Engineer: What is the target, and where does the binder sit?

Analyst: It is a VOC domain-containing protein, possibly just one domain of it. An 88-residue minibinder lies against one of its helices and the loop that follows. All structures and binding changes here are a model's predictions, not measurements.

Engineer: The target sequence is: MEKLIHSILAVFPTPNIEETAKYYNEVMGFRMVKYLDVKEPHICLYRDRVEIILTKANSEKIYTNRELYGYGEDSYFITDNQEALQNEFISKGAKIVRPLHITDYNNLEFVLEDIDGRWIAFGMKQK

The starting binder is: KKRIRSIKDLLEFMKEALKVAKERGDERAARALKYYIKLIKENPEQRGFFLRILKALAALAARVIGDVDVDDDVTDDDDLDVDVDVDD

Predicted starting complex, target first:
């Protein structure tokens, strides 16, 4: 059977794409490729098999899922190296807002808050 | 060289790093250090978590002020009342 959808990546609007890219590089270890000299400036972030596209928001504030809908993270990254990542991110100055724990739906995960206020979970279903 | 044998030792090390980060204008380090110092002080019931991430917190502080020696047998201290001016 032919696979027609190969992958997904995140598109994160931000008030300042260079400042946000610097945070993702320094705190979460993403490499960046800047496309600033184009009609719609953006920065692509890469770590392992993950890609994020940072785009210029038309707002100074990024409204999160919790703020708009009362629940949820703004993104969920799949990893089975949760403890090592949490320790790396803390050592680089990340704001861990929910420490590593097992959820009632049986995920082992932690949540950080990025420079723009997004809650980003890192985790995986146990078993 | 600073030696960390307890959460109290960690807080003292982080407090010194915060002072240096403020003096150097390292705003990202200062914000992170303020956050975790306040979090530890205000959440005594979460000491198990802080012990598990103690080396990561020490590494955060050491990036500002230098090497630290974290003991293998770090214990939970009774006194976490650290006097730190954490103005925002």
């Amino acid at each position: 059977m032919e696979k027609l959808i190969h992958s997904i990546l995140a598109v994160f609007p931000t008030p300042n794409i260079e400042e946000t890219a610097k945070y993702y590089n320094e705190v979460m270890g993403f490499r960046m490729v800047k496309y600033l000299d184009v009609k719609e400036p953006h920065i692509c972030l890469y770590r392992d098999r993950v890609e994020i596209i940072l785009t210029k928001a038309n707002s100074e504030k990024i409204y999160t899922n919790r703020e708009l809908y009362g629940y949820g993270e703004d993104s969920y990254f799949i990893t089975d190296n949760q403890e090592a990542l949490q320790n790396e991110f803390i050592s680089k100055g990340a704001k861990i807002v929910r420490p590593l724990h097992i959820t009632d739906y049986n995920n082992l995960e932690f949540v950080l808050e990025d420079i723009d206020g997004r809650w980003i979970a890192f985790g995986m279903k146990q078993k | 060289k600073k030696r960390i044998r307890s959460i109290k030792d960690l807080l003292e090390f982080m407090k010194e790093a915060l002072k240096v980060a403020k003096e150097r204008g390292d705003e990202r380090a200062a914000r992170a250090l303020k956050y975790y110092i306040k979090l530890i002080k205000e959440n005594p019931e979460q000491r198990g978590f802080f012990l598990r991430i103690l080396k990561a917190l020490a590494a955060l502080a050491a990036r500002v002020i230098g090497d630290v020696d974290v003991d293998d047998d770090v214990t939970d201290d009774d006194d976490l009342d650290v006097d730190v001016d954490v103005d925002d």

Mutations are always in the binder, and the contacts we name are on the target. What happens with phenylalanine 49 to leucine, arginine 52 to asparagine, leucine 57 to phenylalanine and alanine 59 to glycine?

Analyst: All lie in the binder's third helix. Phe49 rests on target Pro99 and Leu57 on Ile90, while Arg52 and Ala59 graze target Asn87 and Ser91. Predicted binding is far weaker, so the start remains the running best. No reliable placement emerges; reshaping two hydrophobic contacts may spoil the fit.

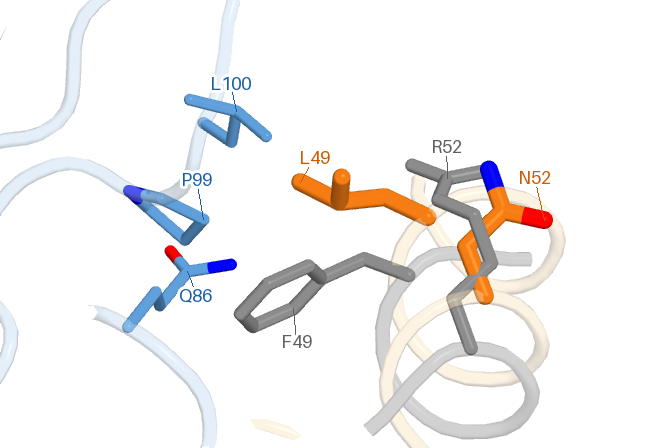
Phenylalanine 49 to leucine and arginine 52 to asparagine, with old side chains gray, new ones orange, and target Gln86, Pro99 and Leu100 blue. In every panel, a dashed line is a polar contact in that particular model; a bond that most other predictions lack is treated as absent in the text.

Engineer: And arginine 28 to glutamine with phenylalanine 49 to tryptophan?

Analyst: Arg28, in the binder's second helix, forms a salt bridge with target Glu26, and Phe49 meets Pro99. This variant is predicted to bind more tightly and becomes the running best. Gln28 only brushes target Tyr23, Val27 and Lys92, but Trp49 lies against Gln86, Ile96 and Pro99 and hydrogen-bonds to Gln86. Its larger ring, with an NH donor, plausibly outweighs the lost salt bridge, though neither mutation is tested alone.

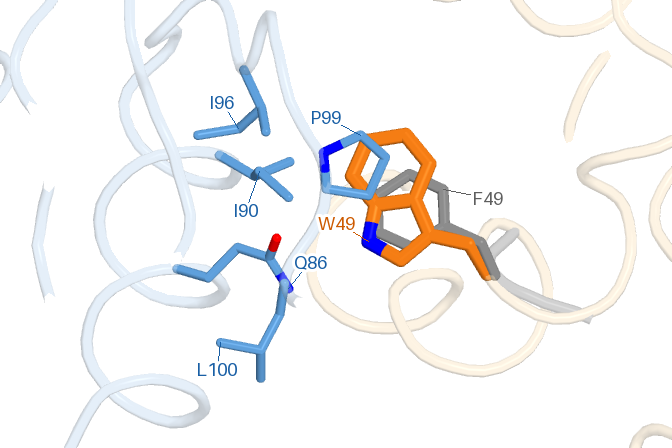
Phenylalanine 49 to tryptophan, near target Gln86, Ile96 and Pro99.

Engineer: What about tyrosine 36 to lysine and arginine 63 to histidine?

Analyst: Tyr36, in the second helix, covers target Ile90 and Ala94 and hydrogen-bonds to the backbone of Ala94 and Ile96. Arg63, in the third, bonds to the backbone of target Ser91. Predicted binding is much weaker than for the running best, with no dependable pose. Flexible lysine probably cannot replace a ring that both packs and positions a hydroxyl.

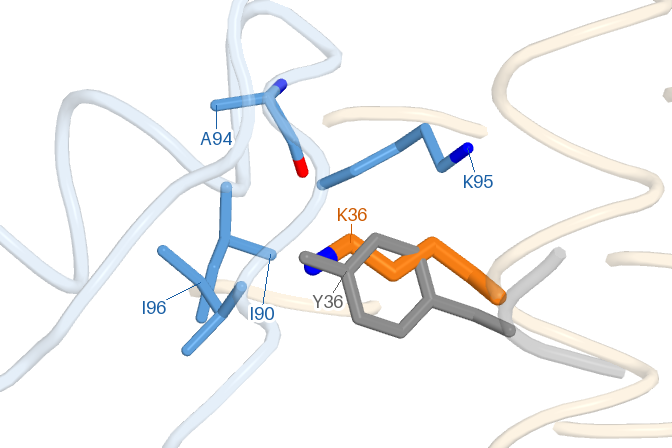
Tyrosine 36 to lysine, overlaid on the earlier pose by target Ile90, Ala94 and Ile96.

Engineer: Suppose the step is tyrosine 35 to glutamine and tyrosine 36 to isoleucine.

Analyst: Binder Tyr35 lies along target Lys95 and, like Tyr36, bonds to the Ile96 backbone. The pair is predicted to bind far more weakly. Its position is uncertain, but removing both tyrosines likely releases the target loop.

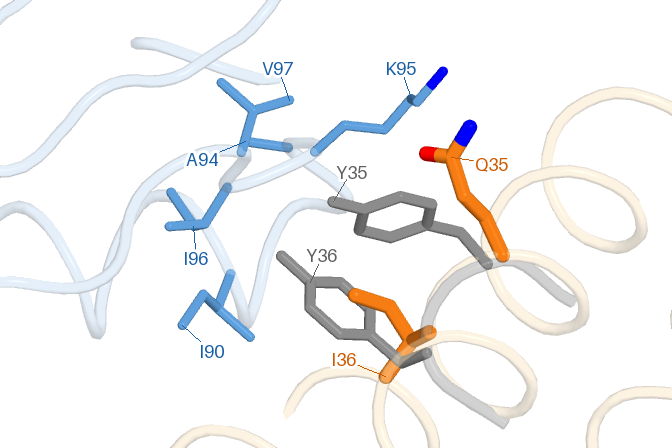
Tyrosine 35 to glutamine and tyrosine 36 to isoleucine, overlaid on the earlier pose by target Ala94, Lys95 and Ile96.

Engineer: How about glutamine 46 to methionine and isoleucine 53 to glycine?

Analyst: Gln46, in a binder loop, skims target Pro99, and Ile53, in the third helix, presses on Ile90. Predicted binding is weaker. Met46 settles on target Pro99 and Trp49 reaches Ile90, but Gly53 only grazes Asn87. Those gains apparently cannot repay the lost side chain and glycine's tendency to loosen helices.

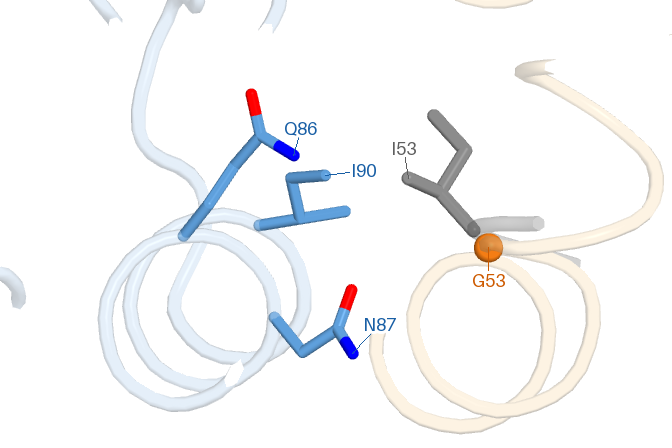
Isoleucine 53 to glycine, near target Gln86, Asn87 and Ile90.

Engineer: Next come glutamine 28 to serine, isoleucine 53 to asparagine, alanine 56 to histidine and alanine 59 to asparagine.

Analyst: Binder Gln28 and Ala59 make only glancing contacts, whereas Ile53 and Ala56 both cover target Ile90, with Ala56 also meeting Asn87. This design is predicted to bind much more weakly and finds no clear placement. Polar groups around hydrophobic Ile90 are a plausible cause.

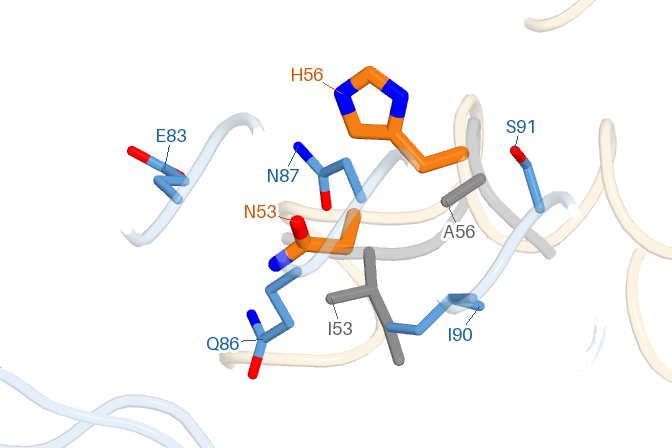
Alanine 56 to histidine and isoleucine 53 to asparagine, overlaid on the earlier pose by target Asn87 and Ile90.

Engineer: What of tyrosine 35 to leucine with alanine 59 to isoleucine?

Analyst: Tyr35 holds target Lys95 and the Ile96 backbone; Ala59 just reaches Ser91. Predicted binding is far weaker, and the pose is unresolved. Leucine has no hydroxyl to offer that backbone, although the added bulk at binder position 59 could also matter.

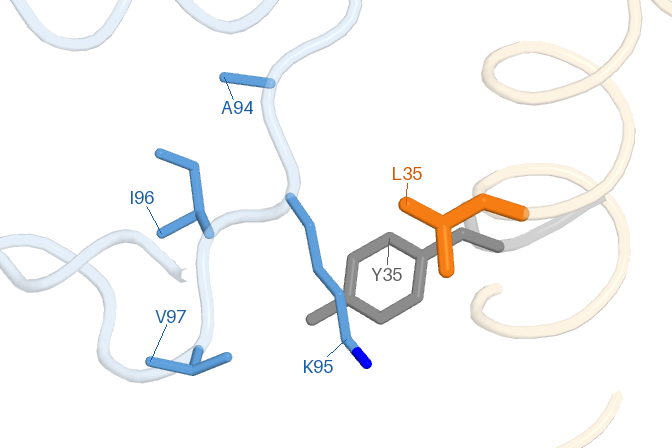
Tyrosine 35 to leucine, near target Lys95, Ile96 and Val97.

Engineer: Consider glutamine 28 to arginine, alanine 32 to threonine, tyrosine 36 to serine and isoleucine 53 to valine.

Analyst: Gln28 skirts the target, Ala32 in the second helix sits on target Gly93, Tyr36 bonds to the loop backbone, and Ile53 meets Ile90. The variant is predicted to bind far more weakly, without a trustworthy pose. Serine is probably too short to replace Tyr36, but the four effects cannot be separated.

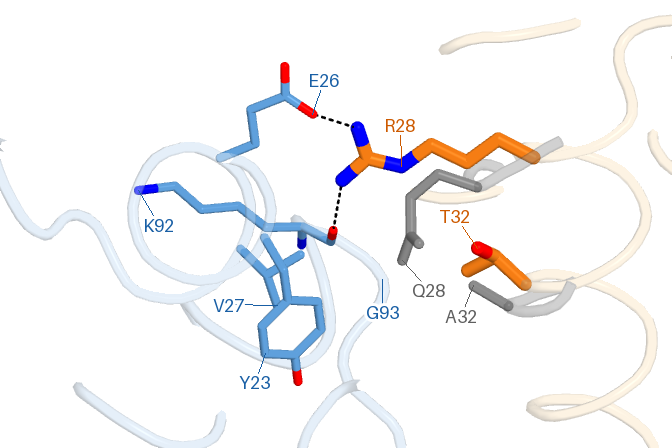
Glutamine 28 to arginine and alanine 32 to threonine, near target Glu26, Lys92 and Gly93.

Engineer: And isoleucine 53 to valine with aspartate 67 to glycine?

Analyst: Ile53 leans on target Ile90, while Asp67, in a binder loop, has no lasting contact. Predicted binding is stronger, and both mutations join the running best. Val53 keeps the contact with Ile90, which binder Trp49 now shares; Gly67 stays unengaged. The shorter valine may make room for the tryptophan, though a contribution from Gly67 is possible.

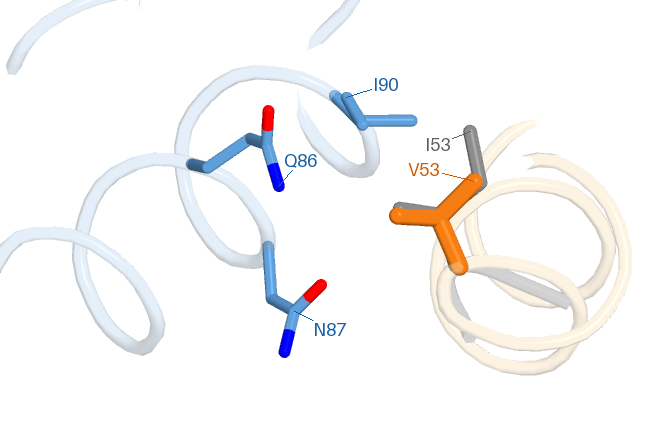
Isoleucine 53 to valine, near target Gln86, Asn87 and Ile90.

Engineer: What do tyrosine 35 to phenylalanine and alanine 56 to valine do?

Analyst: Tyr35 lies against target Lys95 and Ile96, bonding to the latter's backbone, and Ala56 meets Asn87 and Ile90. Predicted binding is much weaker. Both positions keep their packing, with Phe35 adding target Val97 and Val56 adding Ser91, but the hydrogen bond disappears. That suggests the hydroxyl is worth more than extra contact, though Val56 might also crowd the helix.

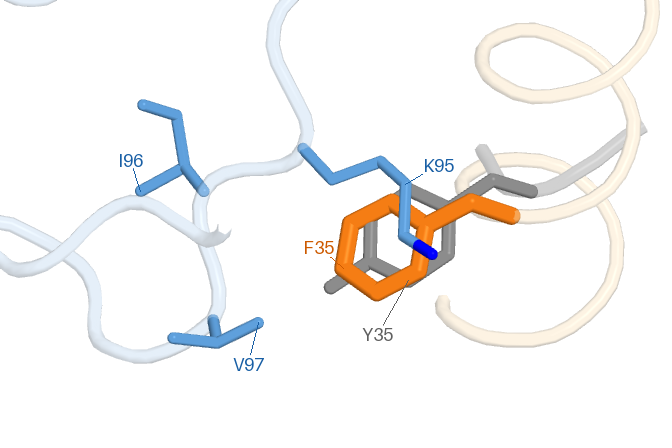
Tyrosine 35 to phenylalanine, near target Lys95, Ile96 and Val97.

Engineer: Then tyrosine 35 to glutamine with valine 53 to leucine?

Analyst: Tyr35 grips target Lys95 and Ile96, and Val53 covers Ile90. This one is predicted to bind far more weakly, with no settled pose. Glutamine can hydrogen-bond but presumably lacks the ring's reach and rigidity, and leucine may fit differently from valine.

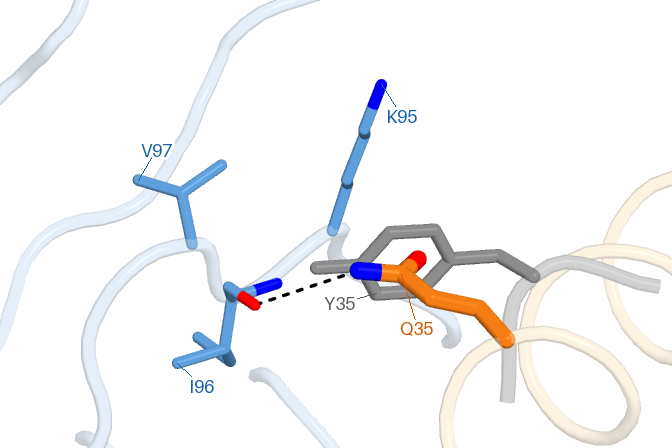
Tyrosine 35 to glutamine, near target Lys95, Ile96 and Val97.

Engineer: How do leucine 57 to arginine and alanine 59 to leucine fare?

Analyst: Leu57 rests on target Ile90, and Ala59 brushes Ser91. Predicted binding is far weaker, and the binder cannot be placed reliably. Putting a charge against hydrophobic Ile90 is likely costly.

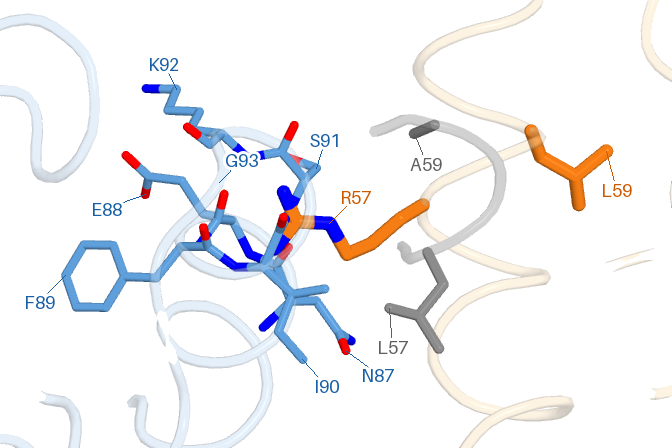
Leucine 57 to arginine and alanine 59 to leucine, overlaid on the earlier pose by target Ile90 and Ser91.

Engineer: Take alanine 32 to valine and tyrosine 35 to leucine.

Analyst: Ala32 touches target Gly93, while Tyr35 holds Lys95 and Ile96. The design is predicted to bind much more weakly. No firm pose shows why, but losing the tyrosine's backbone bond is again a likely factor.

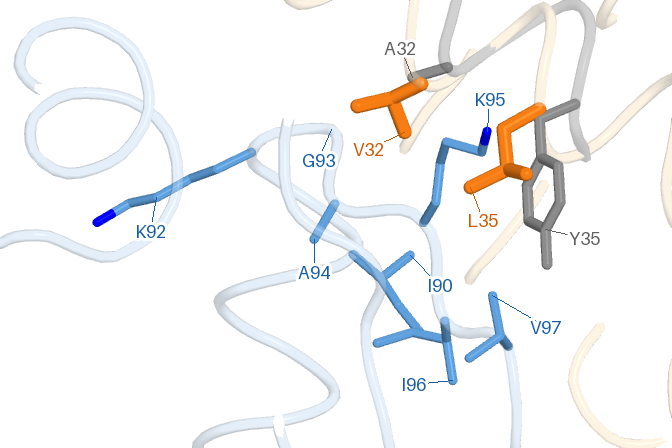
Alanine 32 to valine and tyrosine 35 to leucine, overlaid on the earlier pose by target Gly93, Lys95 and Ile96.

Engineer: What about aspartate 26 to asparagine, alanine 32 to threonine, glutamine 46 to leucine and leucine 60 to phenylalanine?

Analyst: In the binder's loops, Asp26 has no steady partner and Gln46 skims target Pro99. Ala32 sits on target Gly93, and Leu60, in the third helix, on Ser91. The variant is predicted to bind more tightly, so all four enter the running best.

Thr32 adds a hydrogen bond to the target's Gly93 backbone, and Phe60 spreads over Ser91, Lys92 and Gly93. Binder Ala56 gains Ser91, Tyr36 loses Ile90, and the two loop positions remain marginal. Glycine leaves its backbone accessible, which plausibly suits a hydroxyl and a flat ring, but no mutation is isolated.

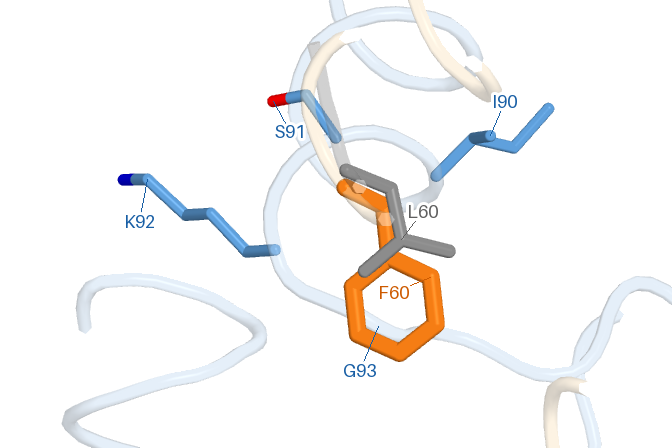
Leucine 60 to phenylalanine, near target Ser91, Lys92 and Gly93.

Engineer: And tryptophan 49 to tyrosine with valine 53 to isoleucine?

Analyst: Trp49 spans target Gln86, Ile90, Ile96 and Pro99 and bonds to Gln86; Val53 meets Ile90. Predicted binding is weaker. Tyr49 keeps only Pro99, while Ile53 still touches Ile90 and binder Gln28 gains packing against target Tyr23. Tyrosine seems unable to fill the space the double ring occupies.

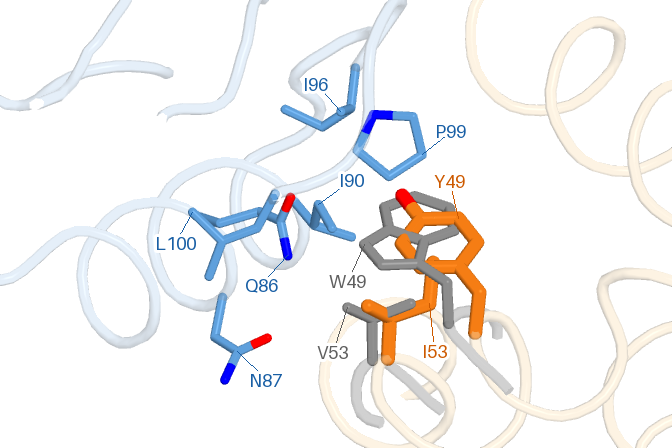
Tryptophan 49 to tyrosine and valine 53 to isoleucine, near target Gln86, Ile90 and Pro99.

Engineer: Another step combines tryptophan 49 to leucine, valine 53 to serine, alanine 56 to asparagine and arginine 63 to threonine.

Analyst: The first three old residues all contact target Ile90, while Arg63 now only grazes Ser91 and Lys92. This design is predicted to bind far more weakly and has no convincing pose. Smaller or more polar side chains probably dismantle the hydrophobic cover over Ile90.

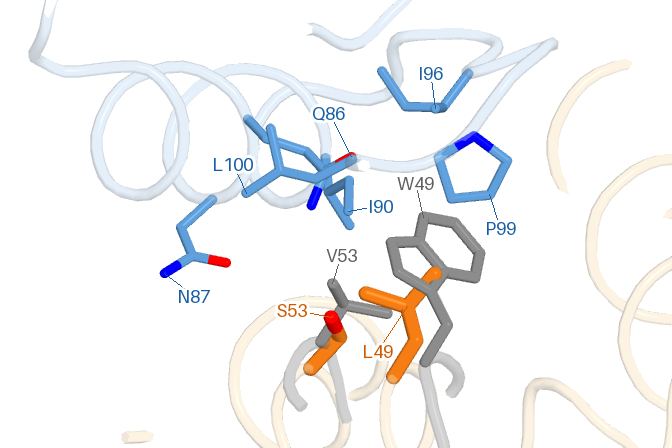
Tryptophan 49 to leucine and valine 53 to serine, near target Gln86, Ile90 and Pro99.

Engineer: What follows from tyrosine 36 to alanine, tryptophan 49 to histidine, arginine 52 to leucine and arginine 63 to phenylalanine?

Analyst: Tyr36 bonds to the target loop, Trp49 bonds to Gln86, Arg52 now forms a salt bridge with target Glu83, and Arg63 is peripheral. Predicted binding is much weaker, with the placement uncertain. Losing two large rings and a charge pair together probably removes too much.

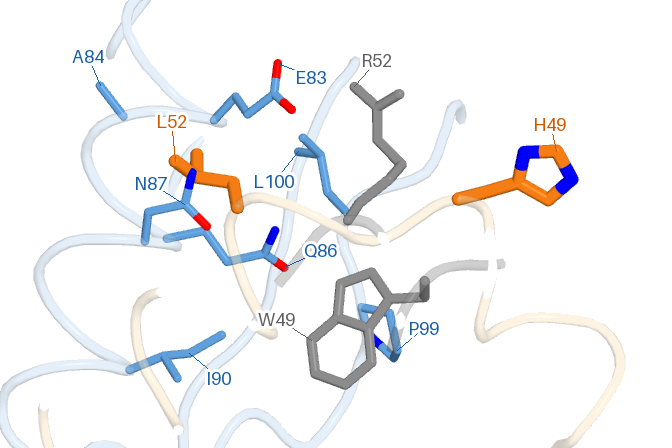
Tryptophan 49 to histidine and arginine 52 to leucine, overlaid on the earlier pose by target Glu83, Gln86 and Pro99.

Engineer: How about tyrosine 36 to tryptophan and leucine 57 to methionine?

Analyst: Tyr36 rests on target Ala94 and bonds to the Ala94 and Ile96 backbone, while Leu57 meets Ile90. The pair is predicted to bind far more weakly. Met57 retains Ile90, and Trp36 lies on Ile90 and Gly93 without either hydrogen bond. Aromatic bulk seems a poor substitute for those bonds.

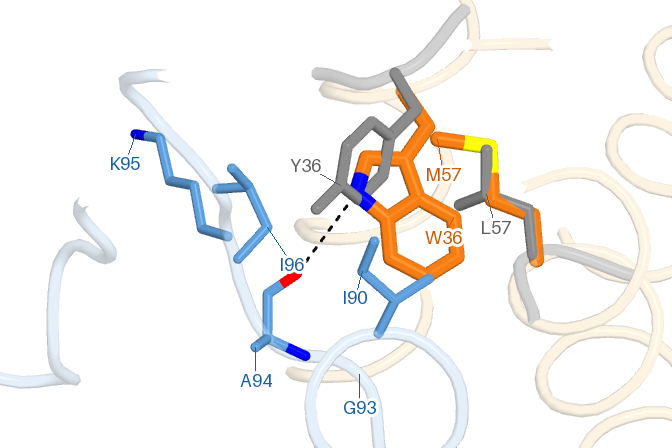
Tyrosine 36 to tryptophan and leucine 57 to methionine, near target Ile90, Gly93, Ala94 and Ile96.

Engineer: And tyrosine 35 to alanine, tyrosine 36 to phenylalanine, alanine 56 to arginine and arginine 63 to serine?

Analyst: Both tyrosines bond to the target loop, Ala56 nestles against target Asn87, Ile90 and Ser91, and Arg63 brushes Ser91 and Lys92. Predicted binding is far weaker, with no reliable pose. Both hydroxyls are gone, and arginine may be too large for alanine's space.

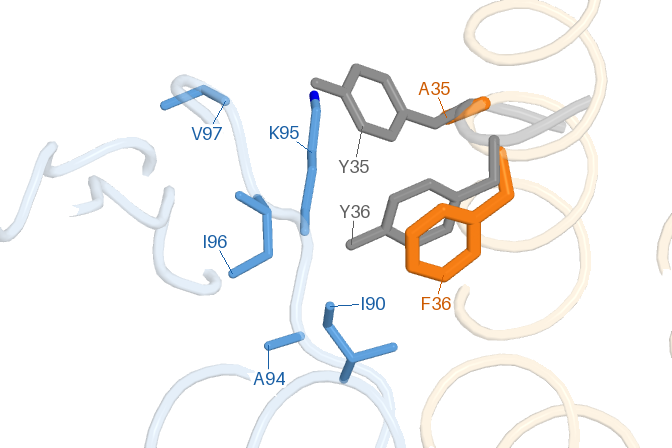
Tyrosine 35 to alanine and tyrosine 36 to phenylalanine, overlaid on the earlier pose by target Ala94, Lys95 and Ile96.

Engineer: Which design is best overall?

Analyst: It carries Asn26, Gln28, Thr32, Leu46, Trp49, Val53, Phe60 and Gly67. It is predicted to bind far more tightly than the start, with a confidently modelled interface.

Its sequence is: KKRIRSIKDLLEFMKEALKVAKERGNEQAARTLKYYIKLIKENPELRGWFLRVLKALAAFAARVIGGVDVDDDVTDDDDLDVDVDVDD

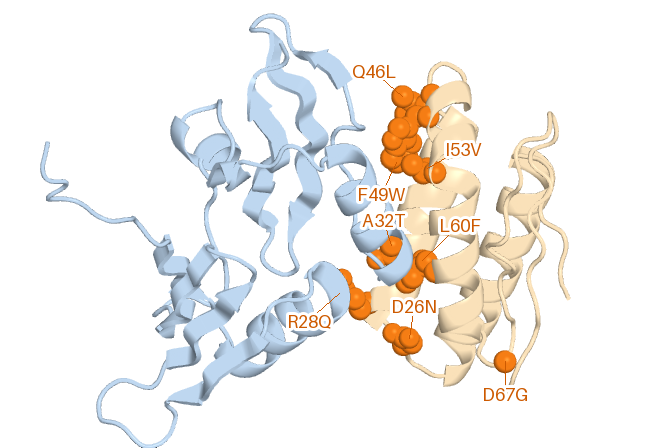
The final complex, with the target pale blue, the binder pale orange, and side chains that differ from the start as orange spheres.

Engineer: So what does this target want from a binder?

Analyst: The predictions favor hydrogen bonds to the target's loop backbone at Gly93, Ala94 and Ile96, supplied by binder Thr32, Tyr35 and Tyr36. Every variant replacing either tyrosine is predicted to bind far more weakly, though each carries more than one mutation.

They also favor a hydrophobic cover over target Ile90, with compact Val53, small Ala56 and Leu57 on the binder. Large rings flank it: Trp49 bridges target Gln86 and Pro99, and Phe60 lies over Ser91 to Gly93. Binder Arg52 adds a salt bridge to target Glu83.

The predictions argue against losing the tyrosine hydroxyls, shrinking Trp49, or putting glycine, polar or charged residues opposite Ile90. Extra packing does not appear to make up for a lost backbone hydrogen bond.